A helical surface rich in alanine offers a binder little to grip: its methyl groups make a shallow nonpolar patch, and the charged side chains around it are costly to take out of water without a polar partner. This was the problem posed by a site on a muconolactone Delta-isomerase family protein from Actinomycetes. All structures and outcomes described here were computed, and none came from a binding measurement.

Target sequence: MRIQIDTGDLQAAAVDALRAEEAVRARALAESGVLRRLWRIPGQWANWGLWMAYDEAELQAVLDSLPLRPYMHIDINALDSHPNDPETPGQKAKNMRGSVA

Starting minibinder, 76 residues: SYRRLVRRLFEDGDRRFVAVFELDDDGLPRDATVFWFDDFDDDDVAEMEDEVREVLREEFGVDPDDVDFEFERIDN

A model of the two together, with the target as the first chain:
Amino acid sequence: MRIQIDTGDLQAAAVDALRAEEAVRARALAESGVLRRLWRIPGQWANWGLWMAYDEAELQAVLDSLPLRPYMHIDINALDSHPNDPETPGQKAKNMRGSVA
Amino acid sequence: SYRRLVRRLFEDGDRRFVAVFELDDDGLPRDATVFWFDDFDDDDVAEMEDEVREVLREEFGVDPDDVDFEFERIDN
Repeated sequence: MRIQIDTGDLQAAAVDALRAEEAVRARALAESGVLRRLWRIPGQWANWGLWMAYDEAELQAVLDSLPLRPYMHIDINALDSHPNDPETPGQKAKNMRGSVA
Repeated sequence: SYRRLVRRLFEDGDRRFVAVFELDDDGLPRDATVFWFDDFDDDDVAEMEDEVREVLREEFGVDPDDVDFEFERIDN
């Protein structure tokens, strides 16, 4: 998903407090396996993230719990595994060892 | 479910830092992460800790020696 943050007229102190709480929440989400990857988009307060959730309801509940949620513009793109993904576990094993079966 | 978080903003002149407390099931802080932003140096850590320890005693009624502290700068 892509997240863009705009805090508008929020005071810098309030922004800093929200950023601190967001960082602790993001670590918990990473430890639980919900937040898998996160990339900063250069030149703006925005990121691309790879998120894993059981279903859309779980994903929305997690997003709605984020301290910065009121200031987020979120674009969600559902993804499935691709057989040509170099990081696919079975693909790596086949490529390294040749044909297994 | 994730732990409940409580944040406290600290301002001292031009300087500001934020403590984020992770609460246990009884609502007591067991972990504190103290964040500062680009203008603080490492010599300020003792001052930040002393202020957070006072909040732990006064607002939460816990012994700060029973709380795990981490200190971190937030990069933008």

In the starting model, the binder laid its strands across the target's Ala13, Ala17, Ala20 and Val24, with the target's Asp16, Arg19, Glu21, Arg25 and Arg27 at the margins. A script made each candidate by substitution in the parent sequence, meaning the best design up to that point.

The first candidate, F37Y, added a hydroxyl to a binder loop phenylalanine that rested against the target's Asp16. The prediction made it a loser for binding. Tyr37 kept that contact and hydrogen-bonded to the Asp16 backbone, but the binder's Ile74 came away from the target's Arg19. The new bond may not have repaid the lost packing and the cost of desolvating the hydroxyl.

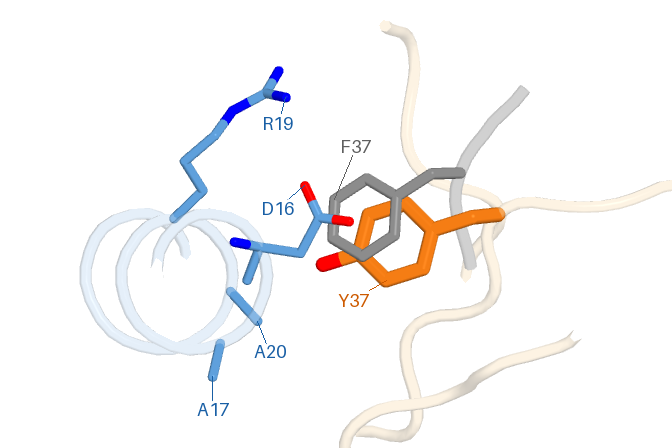
F37Y, with the old side chain in gray, the new one in orange, and the target's Asp16, Ala17, Arg19 and Ala20 in blue. The close-ups each come from a single predicted structure, whose polar contacts are dashed; the text follows the consensus of the predictions, so the two can differ.

R3Y placed an aromatic ring at a binder loop position where arginine only grazed the target's Arg25. Under R3Y, predicted binding was far worse. The model could not place the candidate with confidence, and the arginine's faint contact did not explain so large a loss.

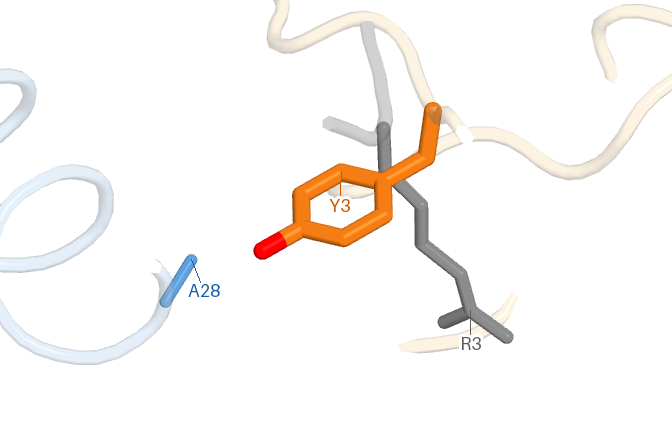
R3Y overlaid on the parent's pose, near the target's Ala28.

F35T put a small, branched alcohol in the binder's third strand, where Phe35 lay over the target's Ala20, Ala23 and Val24. For this variant, the computed affinity declined sharply. No reliable bound arrangement emerged, which left it unclear whether the trouble lay in removing the ring or in introducing threonine.

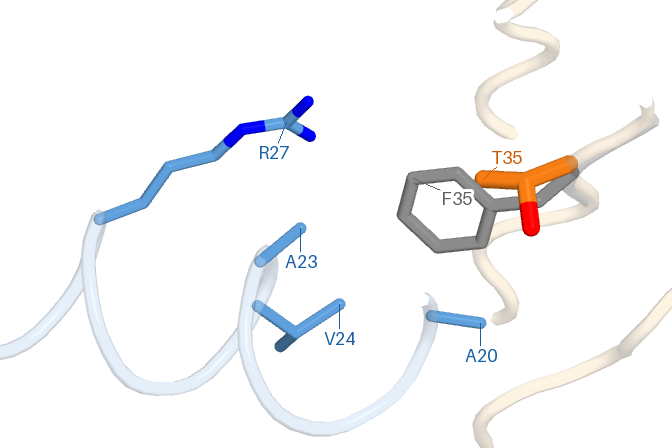
F35T overlaid on the parent's pose, with the target's Ala20, Ala23, Val24 and Arg27.

V18A trimmed a valine in the binder's second strand that sat against the target's Ala17 and Ala20. Against the target, the V18A form was predicted to perform much worse than the parent sequence. Its docking was uncertain. Because the target's alanines project so little, the binder probably had to supply the bulk that closed this gap, and alanine also favors a strand less than valine does.

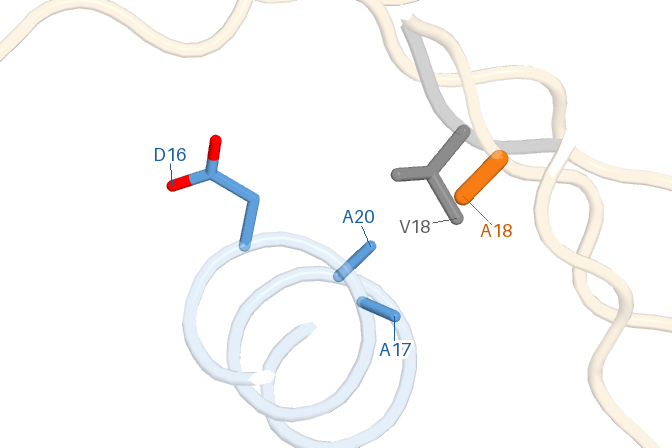
V18A opposite the target's Asp16, Ala17 and Ala20.

F35H exchanged the binder's phenyl ring over the target's Ala20, Ala23 and Val24 for an imidazole. This entry was a large regression from the parent sequence in modelled binding. There was no trustworthy complex to inspect, though a bulky ring with polar nitrogens might have been hard to satisfy against methyl groups.

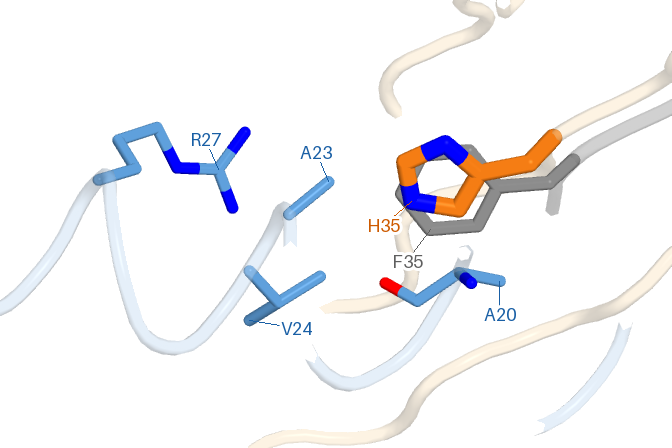
F35H beside the target's Ala20, Ala23, Val24 and Arg27.

Y2A cut back a binder loop tyrosine that contacted the target's Ala28, Leu29 and Ser32 and hydrogen-bonded to that serine. Per the model, binding moved steeply downward. The candidate found no convincing position on the target, plausibly because a methyl group could not cover this end of the site as the ring had.

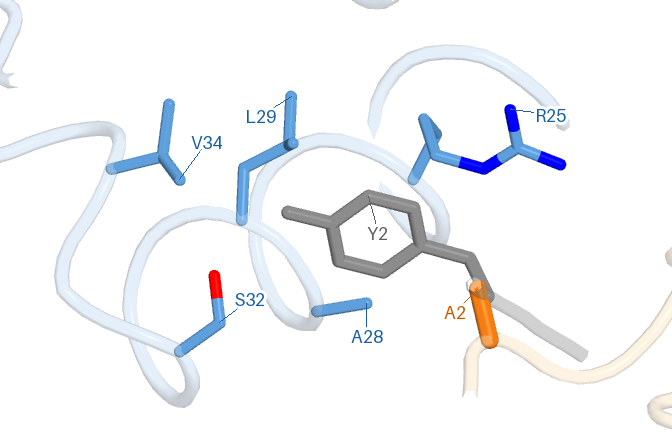
Y2A overlaid on the parent's pose, with the target's Arg25, Ala28, Leu29, Ser32 and Val34.

R3A removed the charge and most of the length of the binder's Arg3, which brushed the target's Arg25. On the prediction, it counted as a heavy loser for binding, with no dependable placement. Since both tyrosine and alanine had fared badly, the arginine may have mattered through its charge or its influence on the loop, but the contacts did not show how.

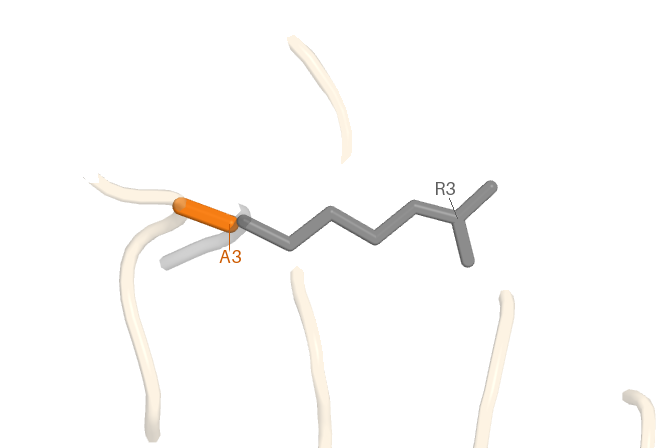
R3A, with no target residue close enough to be drawn.

R7N shortened an arginine in the binder's first strand that lay against the target's Ala17 and Glu21 and formed a salt bridge with the glutamate. Under R7N, predicted binding was better, and the candidate became the parent sequence. Asn7 gave up Ala17 but still touched Glu21, now with a hydrogen bond, while the binder's terminal Asn76 gained a hydrogen bond to the target's Arg19. A compact amide may have satisfied the carboxylate at less cost in side-chain freedom and let the sheet settle more favorably.

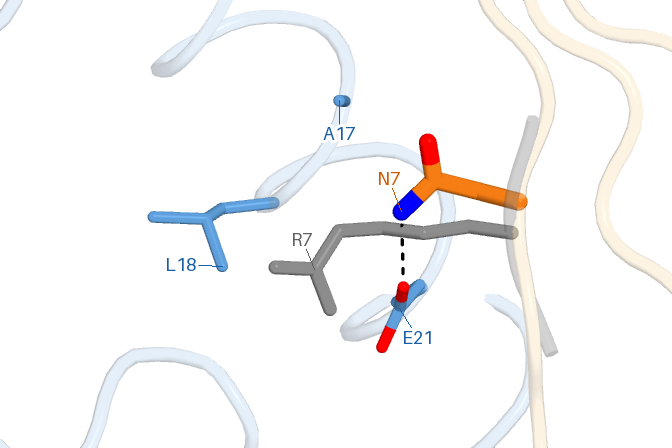
R7N facing the target's Ala17, Leu18 and Glu21.

With Asn7 carried forward, L5W enlarged a leucine in the binder's first strand that nestled among the target's Glu21, Val24 and Arg25. For this variant, the expected affinity fell a long way. Trp5 kept Val24 and Arg25 but traded Glu21 for the target's Ala28, and the binder's Tyr2 lost its packing against the target's Arg25, Ala28 and Leu29. The indole seemed to have crowded out the tyrosine, a loss that a new salt bridge from the binder's Arg3 to the target's Glu31 apparently did not offset.

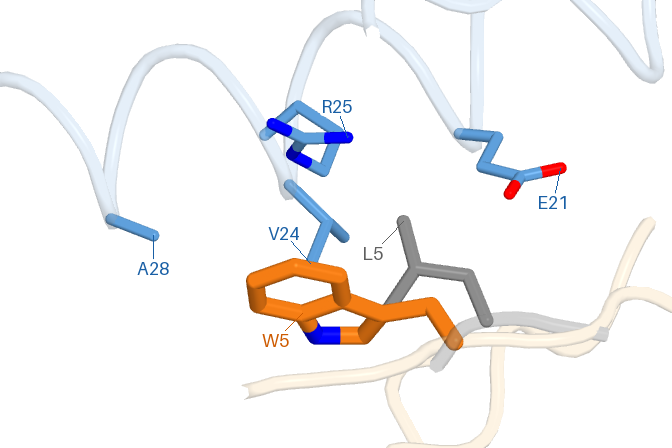
L5W among the target's Glu21, Val24, Arg25 and Ala28.

F37K introduced a positive charge where the binder's Phe37 leaned on the target's Asp16. The F37K form performed far worse than the parent sequence in predicted binding. The model settled on no clear complex, so nothing supported a salt bridge to the aspartate. A flexible, strongly hydrated side chain was probably a poor replacement for a flat nonpolar surface.

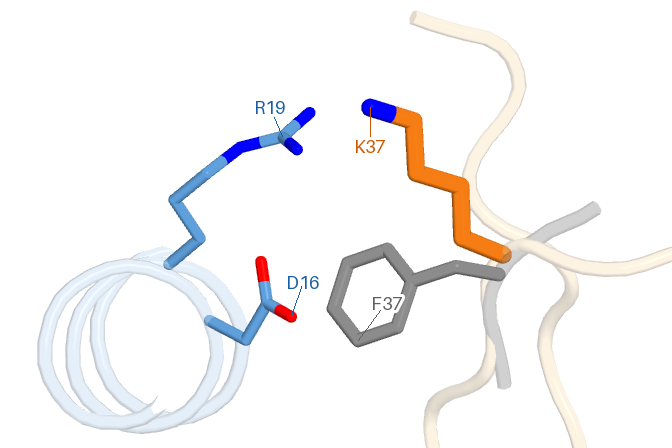
F37K overlaid on the parent's pose, beside the target's Asp16 and Arg19.

F35E put a carboxylate in place of the binder ring that covered the target's Ala20, Ala23 and Val24. The computed result was a severe regression from the parent sequence. No credible pose was obtained, and the likely difficulty was the cost of holding a charge against a nonpolar patch.

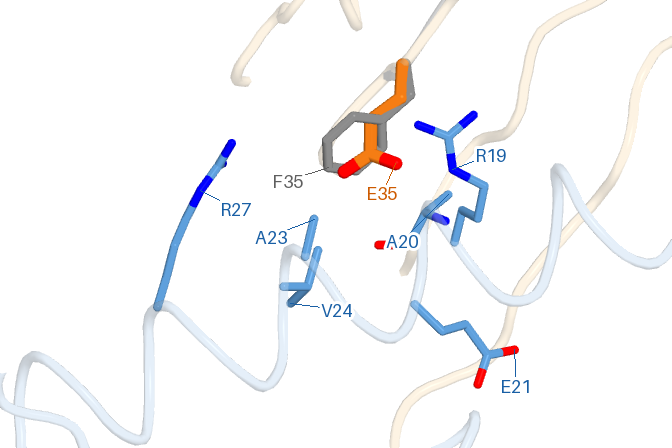
F35E overlaid on the parent's pose, with the target's Arg19, Ala20, Glu21, Ala23, Val24 and Arg27.

N7E replaced the binder amide that touched and hydrogen-bonded to the target's Glu21 with an acid. Per the model, binding dropped far below that of the parent sequence. Glu7 still lay against Glu21, bringing like charges together. The binder also lost the packing of Tyr2 on the target's Ser32, the packing of Leu5 on Glu21, and a backbone hydrogen bond between Arg3 and the target's Arg25. Repulsion probably loosened this whole edge of the interface.

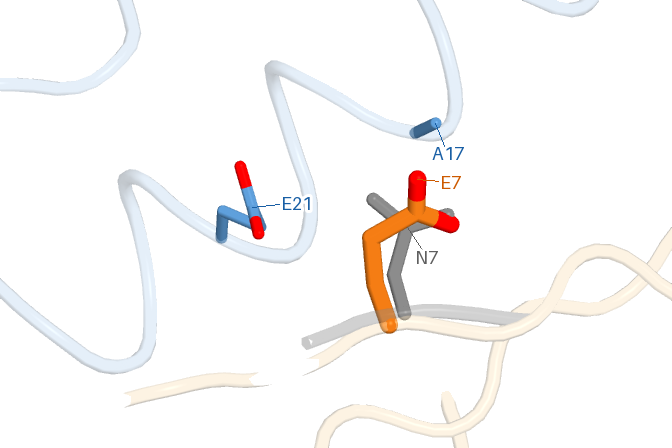
N7E next to the target's Ala17 and Glu21.

R16S shortened an arginine in the binder's second strand that contacted the target's Ala13 and formed a salt bridge with the target's Asp16. The model called it a loser for binding by a wide margin, and the candidate's placement was unresolved. Serine has neither the reach nor the charge to keep that pairing, which suggested that this salt bridge helped position the binder.

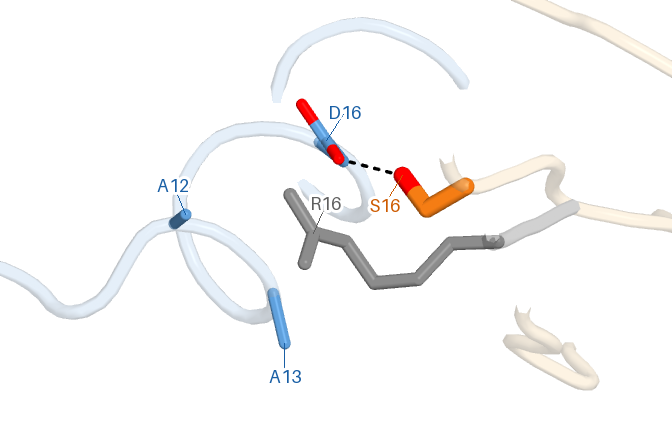
R16S near the target's Ala12, Ala13 and Asp16.

E11L made a position in the binder's first strand hydrophobic, replacing a glutamate that only skimmed the target's Ala13. Under E11L, predicted binding was essentially unaffected, and the substitution was not kept. Leu11 made no persistent contact with the target, so the position was probably too peripheral for added nonpolar surface to count.

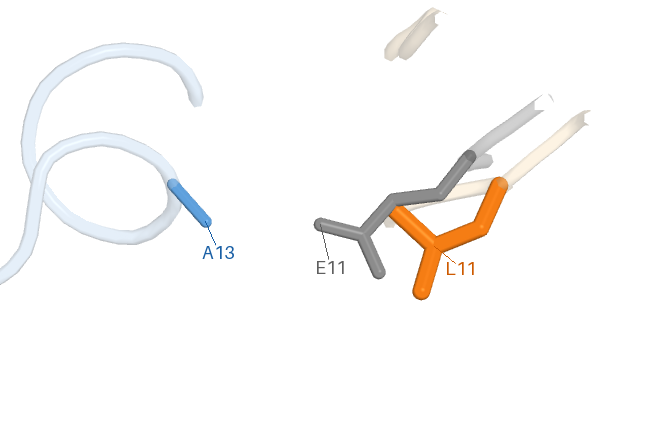
E11L with the target's Ala13.

Y2D placed a short acid at the binder's Tyr2, which in this parent sequence lay along the target's Arg25, Ala28, Leu29 and Ser32 and hydrogen-bonded to the serine. For the Y2D variant, the modelled affinity declined greatly. Asp2 scarcely reached Arg25, and the binder's Leu5 lost contact with the target's Glu21. As with alanine, the missing ring surface was the likely cause, and an opposite charge near the arginine did not make up for it.

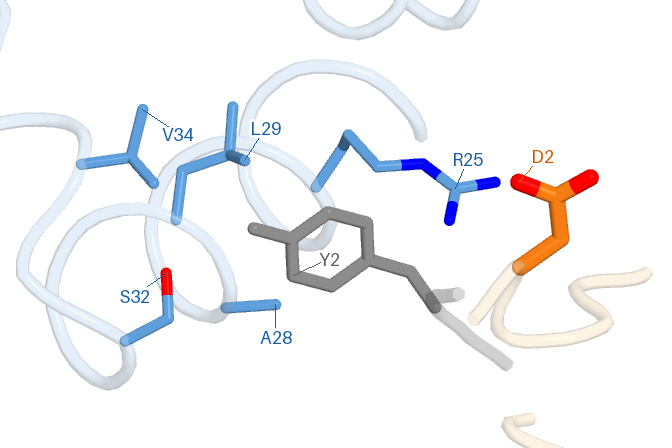
Y2D alongside the target's Arg25, Ala28, Leu29, Ser32 and Val34.

N7Y set a phenol where the binder's Asn7 met the target's Glu21 through packing and a hydrogen bond. Against the target, this form was predicted to do much worse than the parent sequence, and it could not be docked reliably. Tyrosine can also donate a hydrogen bond, but its rigid ring may not have fitted a space that accepted a small asparagine or a flexible arginine.

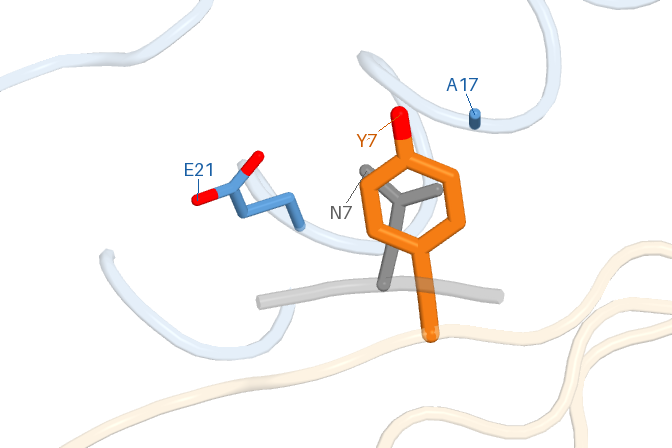
N7Y opposite the target's Ala17 and Glu21.

F35S reduced the binder's Phe35, still spanning the target's Ala20, Ala23 and Val24, to a small, unbranched alcohol. This entry was an improvement in predicted binding, and F35S joined R7N in the parent sequence. Ser35 made only glancing contact with Ala20, so its contacts did not explain the gain. Perhaps a very small, neutral residue let the sheet sit comfortably where histidine, glutamate and branched threonine did not. Threonine and histidine had been tried before R7N, however, so those comparisons also involved a different background.

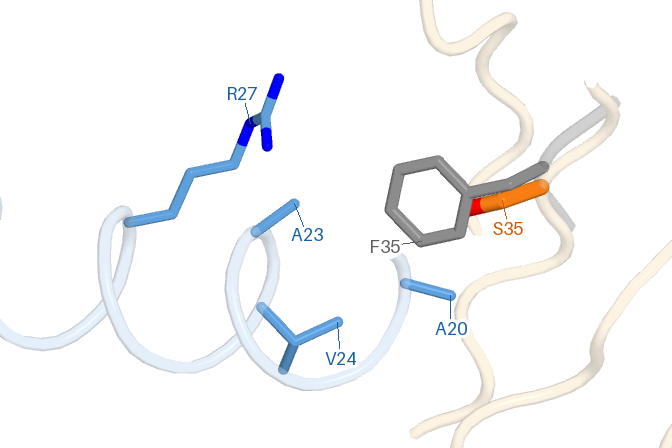
F35S facing the target's Ala20, Ala23, Val24 and Arg27.

F37R brought a guanidinium group to the binder loop where Phe37 rested on the target's Asp16. Per the model, binding moved sharply downward from the new parent sequence, and no well-defined complex remained. Together with the tyrosine and lysine results, this suggested that the position preferred a nonpolar ring despite the neighboring acid, whether for packing or for holding the loop's shape.

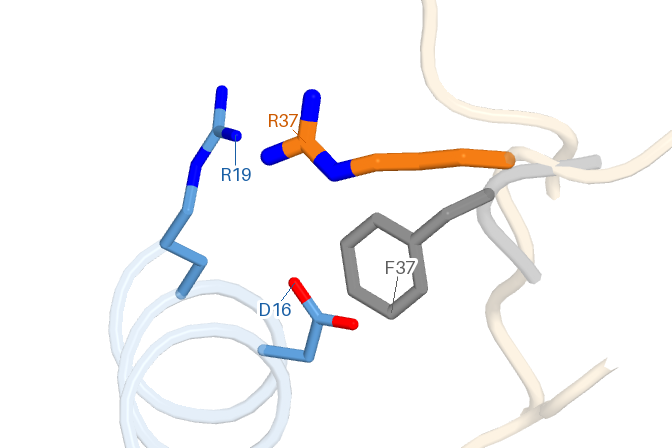
F37R overlaid on the parent's pose, near the target's Asp16 and Arg19.

L5F put a phenyl ring where the binder's Leu5 touched the target's Glu21, Val24 and Arg25. The prediction marked it as a loser for binding. Phe5 kept those contacts and reached the target's Ala28, while the binder's Arg3 gained packing on Ala28 and a salt bridge with the target's Glu31. In exchange, the target's Arg25 lost its packing with the binder's Tyr2 and its backbone hydrogen bond with Arg3, and the binder's Asn7 no longer packed against Glu21. As with tryptophan, extra bulk appeared to win contacts at the expense of its neighbors.

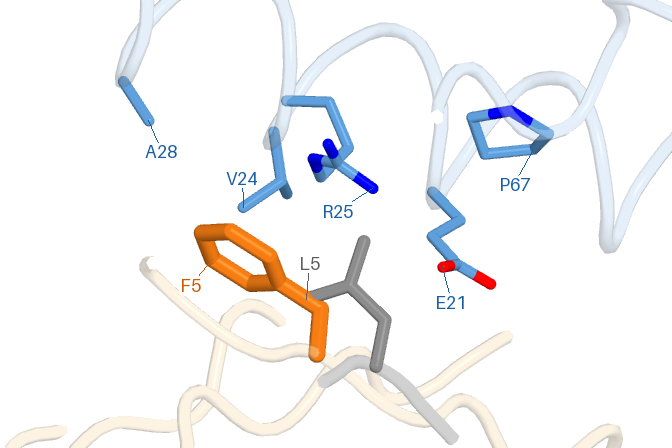
L5F with the target's Glu21, Val24, Arg25, Ala28 and Pro67.

The best design overall was R7N+F35S, which had a confidently modelled interface and was predicted to bind far better than the starting design.

Final sequence: SYRRLVNRLFEDGDRRFVAVFELDDDGLPRDATVSWFDDFDDDDVAEMEDEVREVLREEFGVDPDDVDFEFERIDN

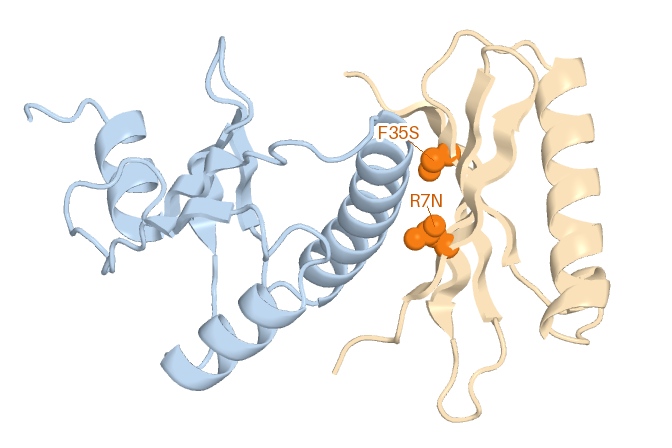
The whole final complex, with the target in pale blue, the binder in pale orange, and the side chains changed by R7N+F35S as orange spheres.

Taken together, the predictions favored a sheet that covered the target's shallow helical face with medium-sized aliphatic side chains. In the final model, the binder's Val18 sat on the target's Ala17 and Ala20, and the binder's Leu5 fitted among the target's Glu21, Val24 and Arg25. Shrinking the valine or making the leucine aromatic was disfavored. The binder's Leu9, Val20, Glu22, Thr33 and Ile74 added packing, its Glu72 paired with the target's Arg27, and its Asp75 and Asn76 hydrogen-bonded to the target's Arg19, although none of these positions was varied.

Around that core, the predictions favored a different partner for each of the target's acids. The target's Glu21 was best served by a small neutral hydrogen-bond donor, asparagine, at binder position 7, whereas the target's Asp16 was best served by arginine at binder position 16 and phenylalanine at 37. The binder also did best with tyrosine at 2 and arginine at 3, both of which engaged only the target's Arg25 in the final model, and with serine at 35, a preference that the contacts left unexplained. The changes to avoid were an acid or a large ring at binder position 7, threonine, histidine or glutamate at 35, and the replacement of the rings at 2 and 37 with charged residues, even where an opposite charge lay nearby on the target.